Client: The target is an integral membrane protein from Pseudomonadota.

Target sequence: MKRNFTWLAVALVVFSGGASASEYIFRDLMANTLPSPGCAAEAEAIAKATKPYNINNYSKRFCQTQGYGWYVSEVKDNGKAVCEDCTGADAGKKQCHVEDVVVTCKRLKPGTAGLIPGKS

Starting binder: SKKEFMDWLLFILAEYHPHLYDLFMKELIKAFDEGDPDENDNDVEYRAARRFFEKHKDEILSQ

Predicted complex (target, then binder):
């Protein structure tokens, strides 16, 4: 079976966080990374997919999908590597991604007046 | 702090300069794609944000 529409699913809003006592609003999301490029031995493919730089980059992108002003606050769960067999010349090798990354996204509340630039 | 600067910049671009917000997001993605995956990603982020601010500060700070 093709898995292509499965990649297209996917930011499930797992929590709606209430506003904190600060000027931020928060949302939690669960999402999957795309496959890391290329095929490699399983241990190498897992290491590429789970590298903190990769997870953190995707976490920023996940939060950016929530609209203007939204960005990552925290990665709560780095998820799990999931690997698939490569085909053709790369048979026996793997390509991996990470499933169920949980991130907390934040933005400053709309209309926050405090640190507005414009004073000279 | 670095995080406070990032938070402020995102807010100001989102609220007042949406065309610059879109441009910043593209430049930030490019910085990560071209960056050293062994570097601390928060440093890559801050450096990209600071560079973007300095490049566009006259517009960002105008009323």
């Amino acid at each position: 079976m093709k898995r292509n529409f499965t990649w297209l699913a996917v930011a499930l809003v797992v929590f709606s966080g209430g506003a904190s006592a600060s000027e931020y609003i928060f949302r939690d999301l669960m999402a999957n990374t795309l496959p890391s490029p290329g095929c490699a031995a399983e241990a190498e493919a897992i290491a590429k997919a789970t590298k903190p730089y990769n997870i953190n980059n995707y976490s920023k992108r996940f939060c950016q999908t929530q609209g203007y002003g939204w960005y990552v606050s925290e990665v709560k769960d780095n998820g799990k590597a999931v690997c698939e067999d490569c085909t053709g010349a790369d048979a026996g090798k793997k390509q991996c991604h990470v499933e169920d990354v949980v991130v907390t996204c934040k933005r400053l509340k709309p209309g926050t007046a405090g640190l507005i630039p414009g004073k000279s | 702090s670095k995080k406070e600067f990032m938070d402020w910049l995102l807010f100001i671009l989102a609220e007042y300069h949406p065309h610059l917000y879109d441009l910043f997001m593209k430049e930030l993605i490019k910085a990560f794609d071209e960056g050293d995956p062994d570097e601390n990603d928060n440093d890559v982020e801050y450096r990209a944000a600071r560079r973007f601010f300095e490049k566009h500060k006259d517009e960002i700070l105008s009323q």

All structures and binding effects discussed here are predicted, not measured.

How should a variant with the binder edits Leu10→Tyr and Asp41→Glu rank against the starting design?

Consultant: Below it, by prediction. Binder Leu10, in helix 1, rests against target Tyr71. Binder Asp41, in helix 3, touches target Tyr53, hydrogen-bonds to Asn56 and forms a salt bridge with Lys60. Both replacements are larger and may crowd these sites, but the variant cannot be placed reliably. The start remains the parent, the best design so far and the base for new edits.

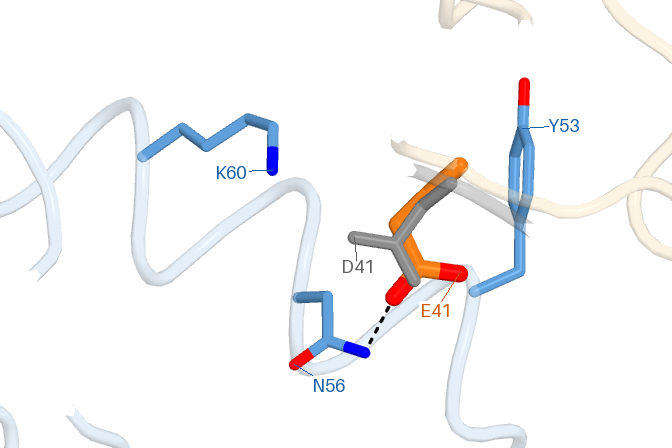
Asp41→Glu near target Tyr53, Asn56 and Lys60, with the old side chain gray, the new one orange and target residues blue. Each close-up shows one of several predicted models, with close polar atoms joined by dashes; some don't hold up in repeat predictions, and the text doesn't count them.

Client: Rate Glu15→Leu with Tyr21→Ser: helps, hurts, or neutral?

Consultant: Hurts predicted binding badly. Binder Glu15 pairs with target Arg107, while binder Tyr21, in helix 2, lies against target Tyr68 and Gly69 and hydrogen-bonds to the Gly69 backbone. No dependable pose emerges, but leucine has no charge and serine is probably too short to replace the ring.

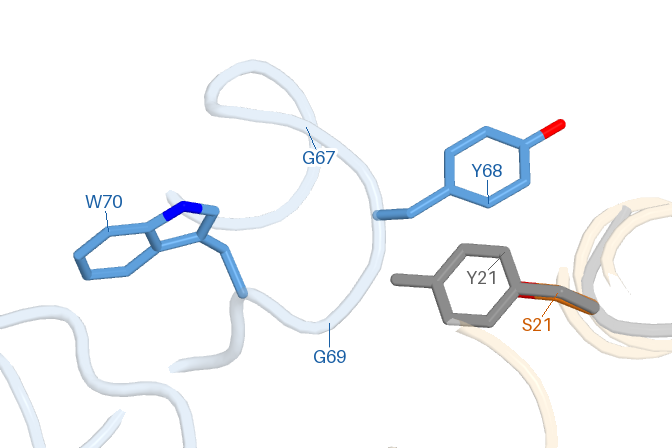
Tyr21→Ser overlaid on the parent's pose, with target Gly67, Tyr68, Gly69 and Trp70.

Client: Do Leu10→Ile and Asp41→Ile make it bind better?

Consultant: Yes, predicted binding goes up. Binder Ile10 keeps target Tyr71 and adds Gly69. Binder Ile41 gives up the hydrogen bond and salt bridge but stays against target Tyr53 and Asn56. Binder Met25 also reaches target Tyr71, and binder Leu28 and Ile29 reach target Lys60. Broader packing seems to outweigh the lost polar bonds. Both edits enter the parent.

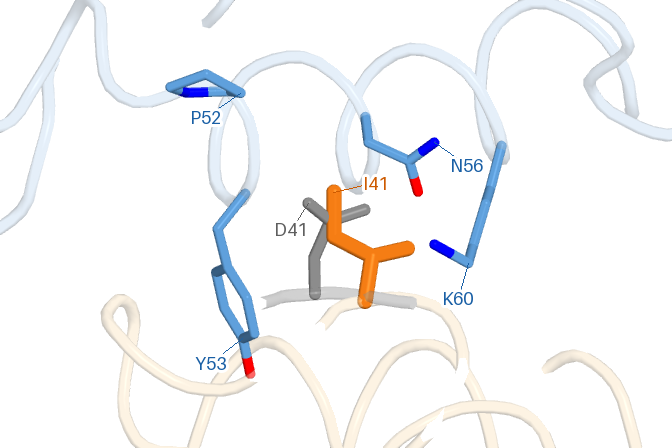
Asp41→Ile with target Pro52, Tyr53, Asn56 and Lys60.

Client: Where does Glu4→Phe with Glu45→Arg rank?

Consultant: Far below the parent in predicted binding, with no trustworthy pose. Binder Glu4 has no steady partner, but binder Glu45 forms a salt bridge with target Lys60 and a hydrogen bond with Tyr71. Arginine would plausibly repel that lysine, though the two edits cannot be separated.

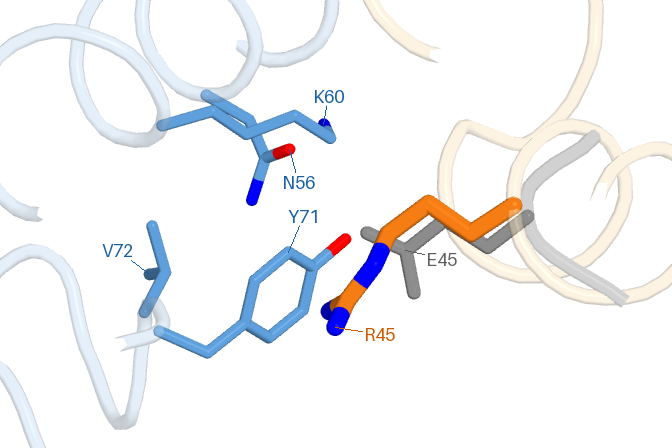
Glu45→Arg overlaid on the parent's pose, with target Asn56, Lys60, Tyr71 and Val72.

Client: Do Glu15→Lys and Ile41→Tyr help, hurt, or neither?

Consultant: They are predicted to hurt. Binder position 15 loses its salt bridge to target Arg107, and the lysine only grazes target Thr112. Binder Tyr41 meets target Tyr53 and Asn56 as isoleucine does, so its bulk gains no partner. Binder Ile29 also loses target Lys60, and binder Asp33 loses a hydrogen bond to target Asn57.

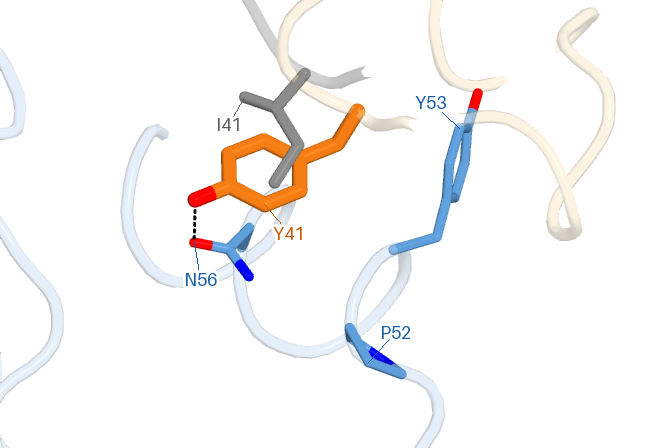
Ile41→Tyr with target Pro52, Tyr53 and Asn56.

Client: Is binding better with Ala14→Arg and Phe32→Tyr?

Consultant: No, it is expected to be far worse. Binder Ala14 sits against target Tyr68. Binder Phe32 contacts target Tyr53, Asn57 and Lys60, with a backbone hydrogen bond to Tyr53. A long arginine or an added hydroxyl might not fit, but the variant's placement is too uncertain to tell.

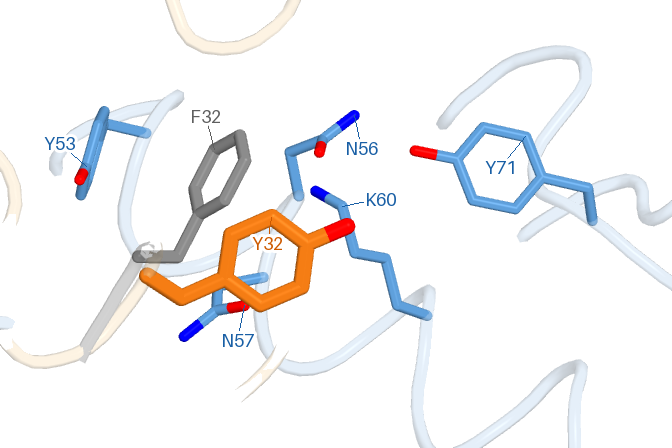
Phe32→Tyr overlaid on the parent's pose, with target Tyr53, Asn57 and Lys60.

Client: How does Asp22→Glu with Glu45→Gln compare with the parent?

Consultant: Far below it, as computed. Binder Asp22 hydrogen-bonds to target Tyr68, and an extra carbon could spoil that geometry. Glutamine at binder position 45 can still hydrogen-bond but cannot form the salt bridge with target Lys60. Without a reliable pose, both explanations are inferences.

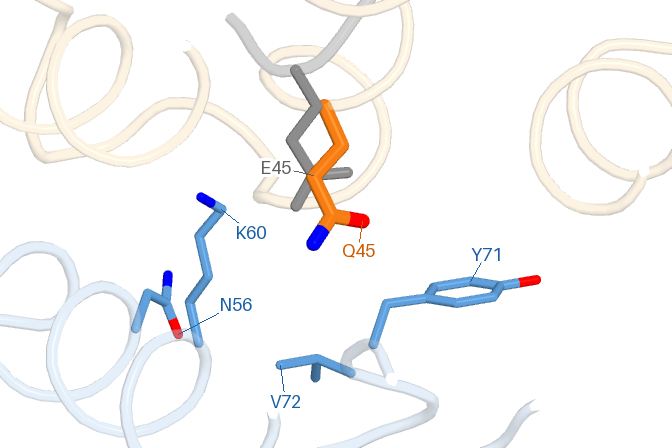
Glu45→Gln with target Asn56, Lys60, Tyr71 and Val72.

Client: How do you rate Phe11→Leu with Tyr16→Gln?

Consultant: The pair hurts modelled binding. Binder Leu11 touches target Leu108 and Ala113, as phenylalanine does. Binder Gln16 just brushes target Ala113, where the tyrosine has no steady contact. These small changes do not explain the drop.

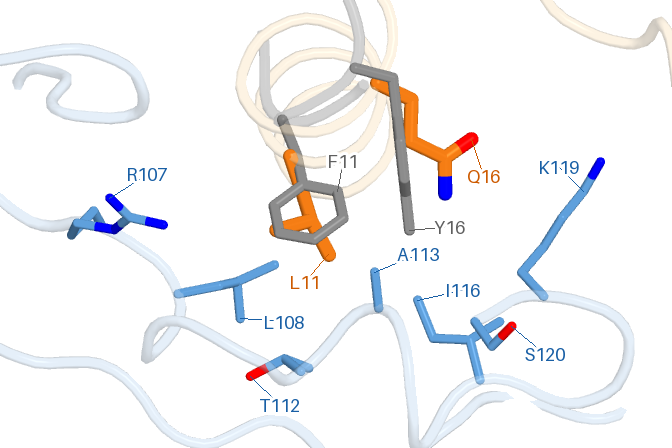
Phe11→Leu and Tyr16→Gln with target Leu108, Thr112, Ala113 and Ile116.

Client: Do Ala14→Leu and Asp36→Asn improve binding?

Consultant: No, predicted binding is much worse. Binder Leu14 keeps target Tyr68 and adds Gly69, while binder loop position 36 skims target Tyr53 before and after. The contacts leave the loss unexplained, and show that touching more residues need not mean a better design.

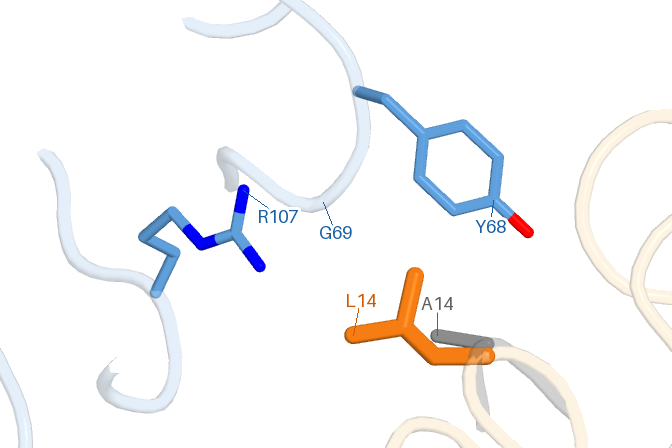
Ala14→Leu, with the parent overlaid on the new pose, near target Tyr68, Gly69 and Arg107.

Client: Where would you place Trp8→Ile with Leu28→Phe?

Consultant: Below the parent, by prediction. Binder Trp8 lies against target Leu115 and Pro117 and hydrogen-bonds to the Leu115 backbone, whereas isoleucine only grazes target Phe15. Binder Leu28 contacts target Lys60 and Tyr71, but phenylalanine finds no steady partner. The binder shifts: its Ile41 gains target Asn57 and Lys60, but its Met6 and Met25 leave target Tyr71 and its Asp22 stops packing against target Tyr68. The losses apparently dominate.

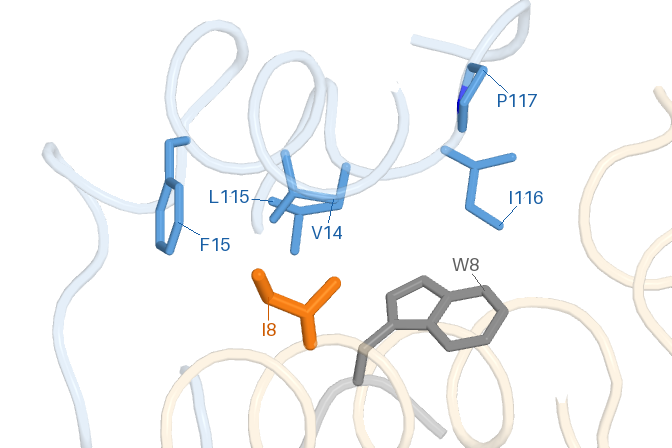
Trp8→Ile with target Val14, Phe15, Leu115, Ile116 and Pro117.

Client: Rate Phe11→Gly with Leu28→Lys: helps, hurts, or neutral?

Consultant: Helps predicted binding greatly. Binder Gly11 hardly reaches target Leu108 and Ala113, and binder Lys28 trades packing against target Lys60 and Tyr71 for a hydrogen bond to Gln64. The pose shifts, with binder Asp7 now touching and hydrogen-bonding to target Tyr71, and binder Glu15 bonding to the backbone of target Gly111. Binder Met6 and Met25 lose target Tyr71, and binder Ile29 loses target Lys60. Removing a ring and adding a polar partner may let the helices settle better, though neither edit is isolated. This variant becomes the parent.

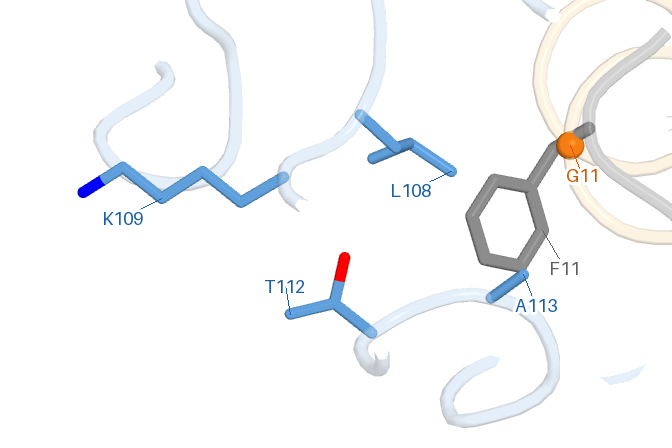
Phe11→Gly with target Leu108, Lys109, Thr112 and Ala113.

Client: Does it bind better with Pro37→Met and Ile41→Trp?

Consultant: No, computed binding is far worse, and the pose is unresolved. In the parent, binder Pro37 and Ile41 both meet target Tyr53, and the isoleucine also touches target Asn56 and Asn57. Methionine may loosen the loop, and tryptophan may be too bulky.

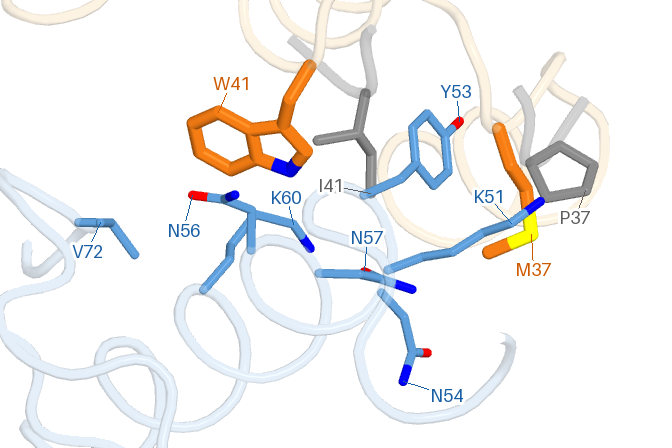
Ile41→Trp and Pro37→Met with target Lys51, Tyr53, Asn56, Asn57 and Lys60.

Client: How should Trp8→Asn with Pro18→Val rank?

Consultant: Far below the parent in the predictions. Binder Trp8 rests on target Pro117, and binder Pro18 on target Tyr68. Each pairs a proline with an aromatic ring, often a favorable match. Losing them could explain the fall, but the variant has no convincing pose.

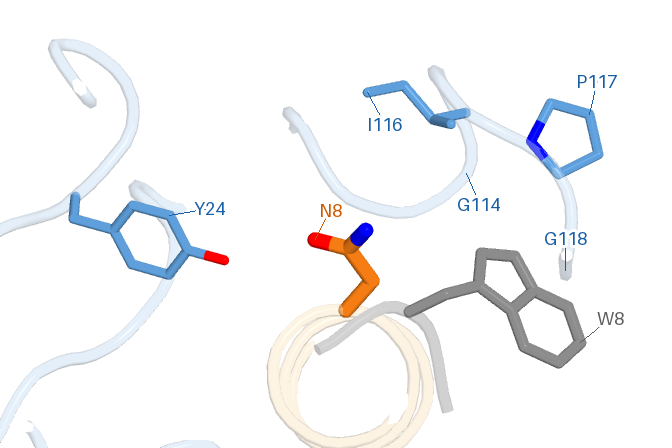
Trp8→Asn overlaid on the parent's pose, with target Tyr24, Ile116 and Pro117.

Client: Are Phe32→Arg and Ile41→Glu helpful, harmful, or neutral?

Consultant: Very harmful to predicted binding. Binder Phe32 packs against target Asn57 and Lys60, next to the patch under binder Ile41. The new contacts are uncertain, but charged groups are costly to shield from water and may be poor substitutes for these nonpolar side chains.

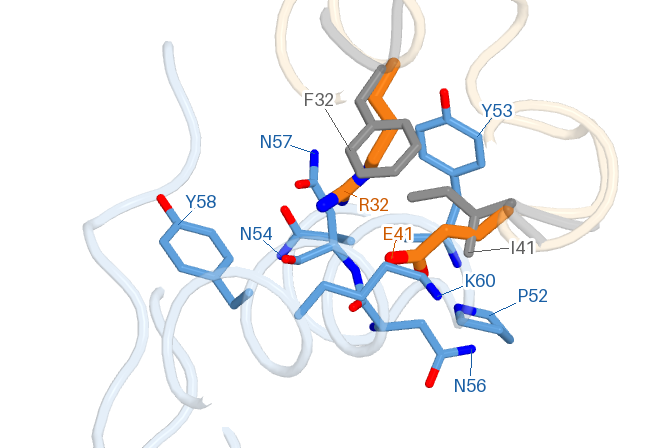
Phe32→Arg and Ile41→Glu overlaid on the parent's pose, with target Tyr53, Asn56, Asn57 and Lys60.

Client: Do Phe5→Leu and Glu15→Lys strengthen binding?

Consultant: No, it is expected to weaken sharply, and no reliable pose emerges. Binder Phe5 has no steady target contact. Binder Glu15 touches target Ala113 and hydrogen-bonds to the Gly111 backbone. Lysine's side chain cannot accept a hydrogen bond, which may matter, although an effect of Phe5→Leu on the binder's fold is also possible.

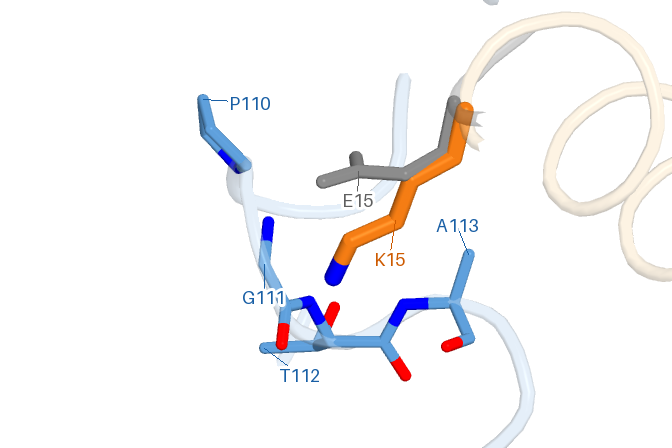
Glu15→Lys overlaid on the parent's pose, with target Pro110, Gly111, Thr112 and Ala113.

Client: Where does Tyr16→Phe with Tyr21→Asn stand?

Consultant: Far below the parent, as modelled. Binder Tyr16 only brushes target Ala113, whereas binder Tyr21 covers target Tyr68 and Gly69 and bonds to the latter's backbone. Asparagine, like serine, probably lacks the reach for both jobs, though this variant cannot be positioned with confidence.

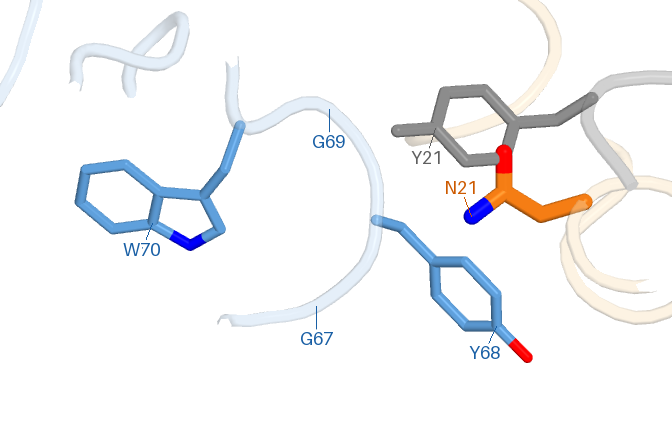
Tyr21→Asn with target Gly67, Tyr68, Gly69 and Trp70.

Client: What is your rating for Met25→Ile with Ile29→Asn?

Consultant: It helps predicted binding. Binder Ile25 keeps methionine's contact with target Gln64. Binder Ile29 scarcely reaches that glutamine, but asparagine hydrogen-bonds to it, and adds packing and a backbone hydrogen bond with target Arg61. Binder Asp33 gains a salt bridge to that arginine, and binder Ile41 reaches target Lys60. A small amide plausibly suits this polar patch, though the edits share the credit. Both are carried forward.

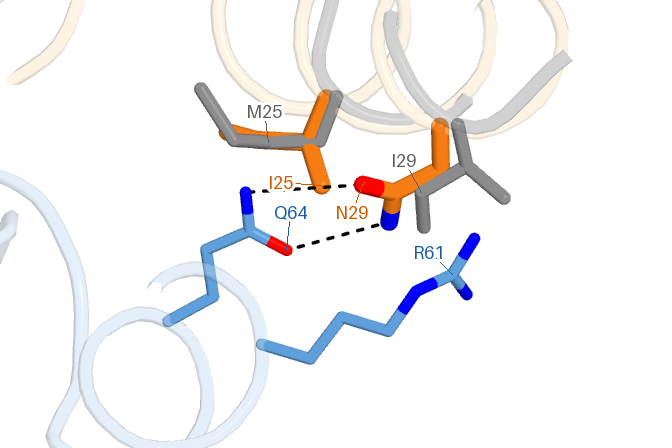
Ile29→Asn and Met25→Ile with target Arg61 and Gln64.

Client: Do Pro18→Glu and Glu39→Phe make it bind better?

Consultant: No, predicted binding is far worse, with no settled pose. Binder Pro18 lies against target Tyr68, while binder Glu39 merely skims target Tyr53. Putting a charge in place of proline beside the Tyr68 ring is a plausible cause, but the loop edit may contribute.

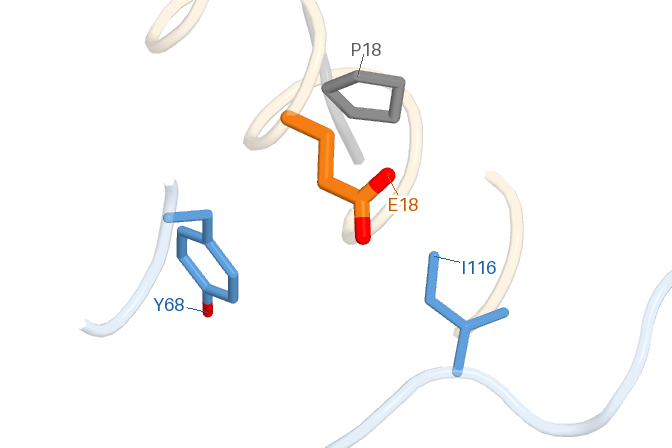
Pro18→Glu with target Tyr68 and Ile116.

Client: Which design is best overall?

Consultant: The one carrying Leu10→Ile, Phe11→Gly, Met25→Ile, Leu28→Lys, Ile29→Asn and Asp41→Ile. It is predicted to bind far better than the start, with a confidently modelled interface.

Final sequence: SKKEFMDWLIGILAEYHPHLYDLFIKEKNKAFDEGDPDENINDVEYRAARRFFEKHKDEILSQ

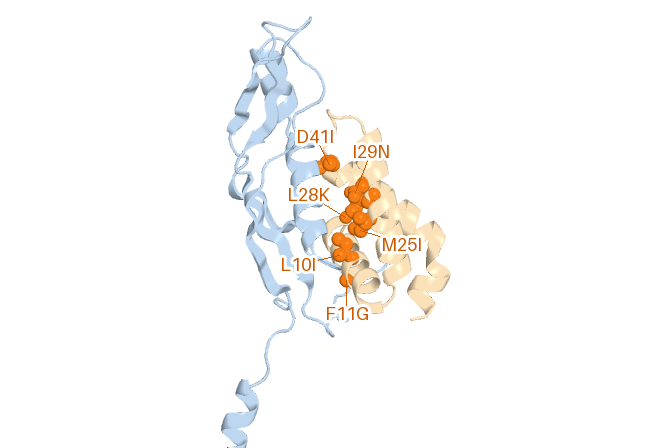
The final complex, with the target pale blue, the binder pale orange and side chains that differ from the start as orange spheres.

Client: What does this target want from a binder?

Consultant: Since edits come in pairs, preferences at single positions are inferences. Around target Tyr68, Gly69 and Tyr71, the predictions favor compact side chains at binder Ile10, Ala14 and Pro18, a hydrogen-bonding ring at Tyr21, and short acids at Asp7 and Asp22.

Along the target helix from Tyr53 to Gln64, they favor nonpolar packing from binder Ile25, Phe32, Pro37 and Ile41, with a small polar residue at 29. Binder acids Asp7, Asp33, Asp38 and Glu45 pair with target Lys106, Arg61, Lys51 and Lys60 respectively, and binder Glu15 holds the backbone of target Gly111. Binder Gly11 and Lys28 are favored together, perhaps for the pose they allow, since neither is a main contact in the final complex.

On the binder, the predictions argue against removing or reversing the charge at 15 or 45, shrinking Tyr21, enlarging Ala14, replacing Trp8, Pro18 or Phe32, and putting glutamate or a large aromatic at 41.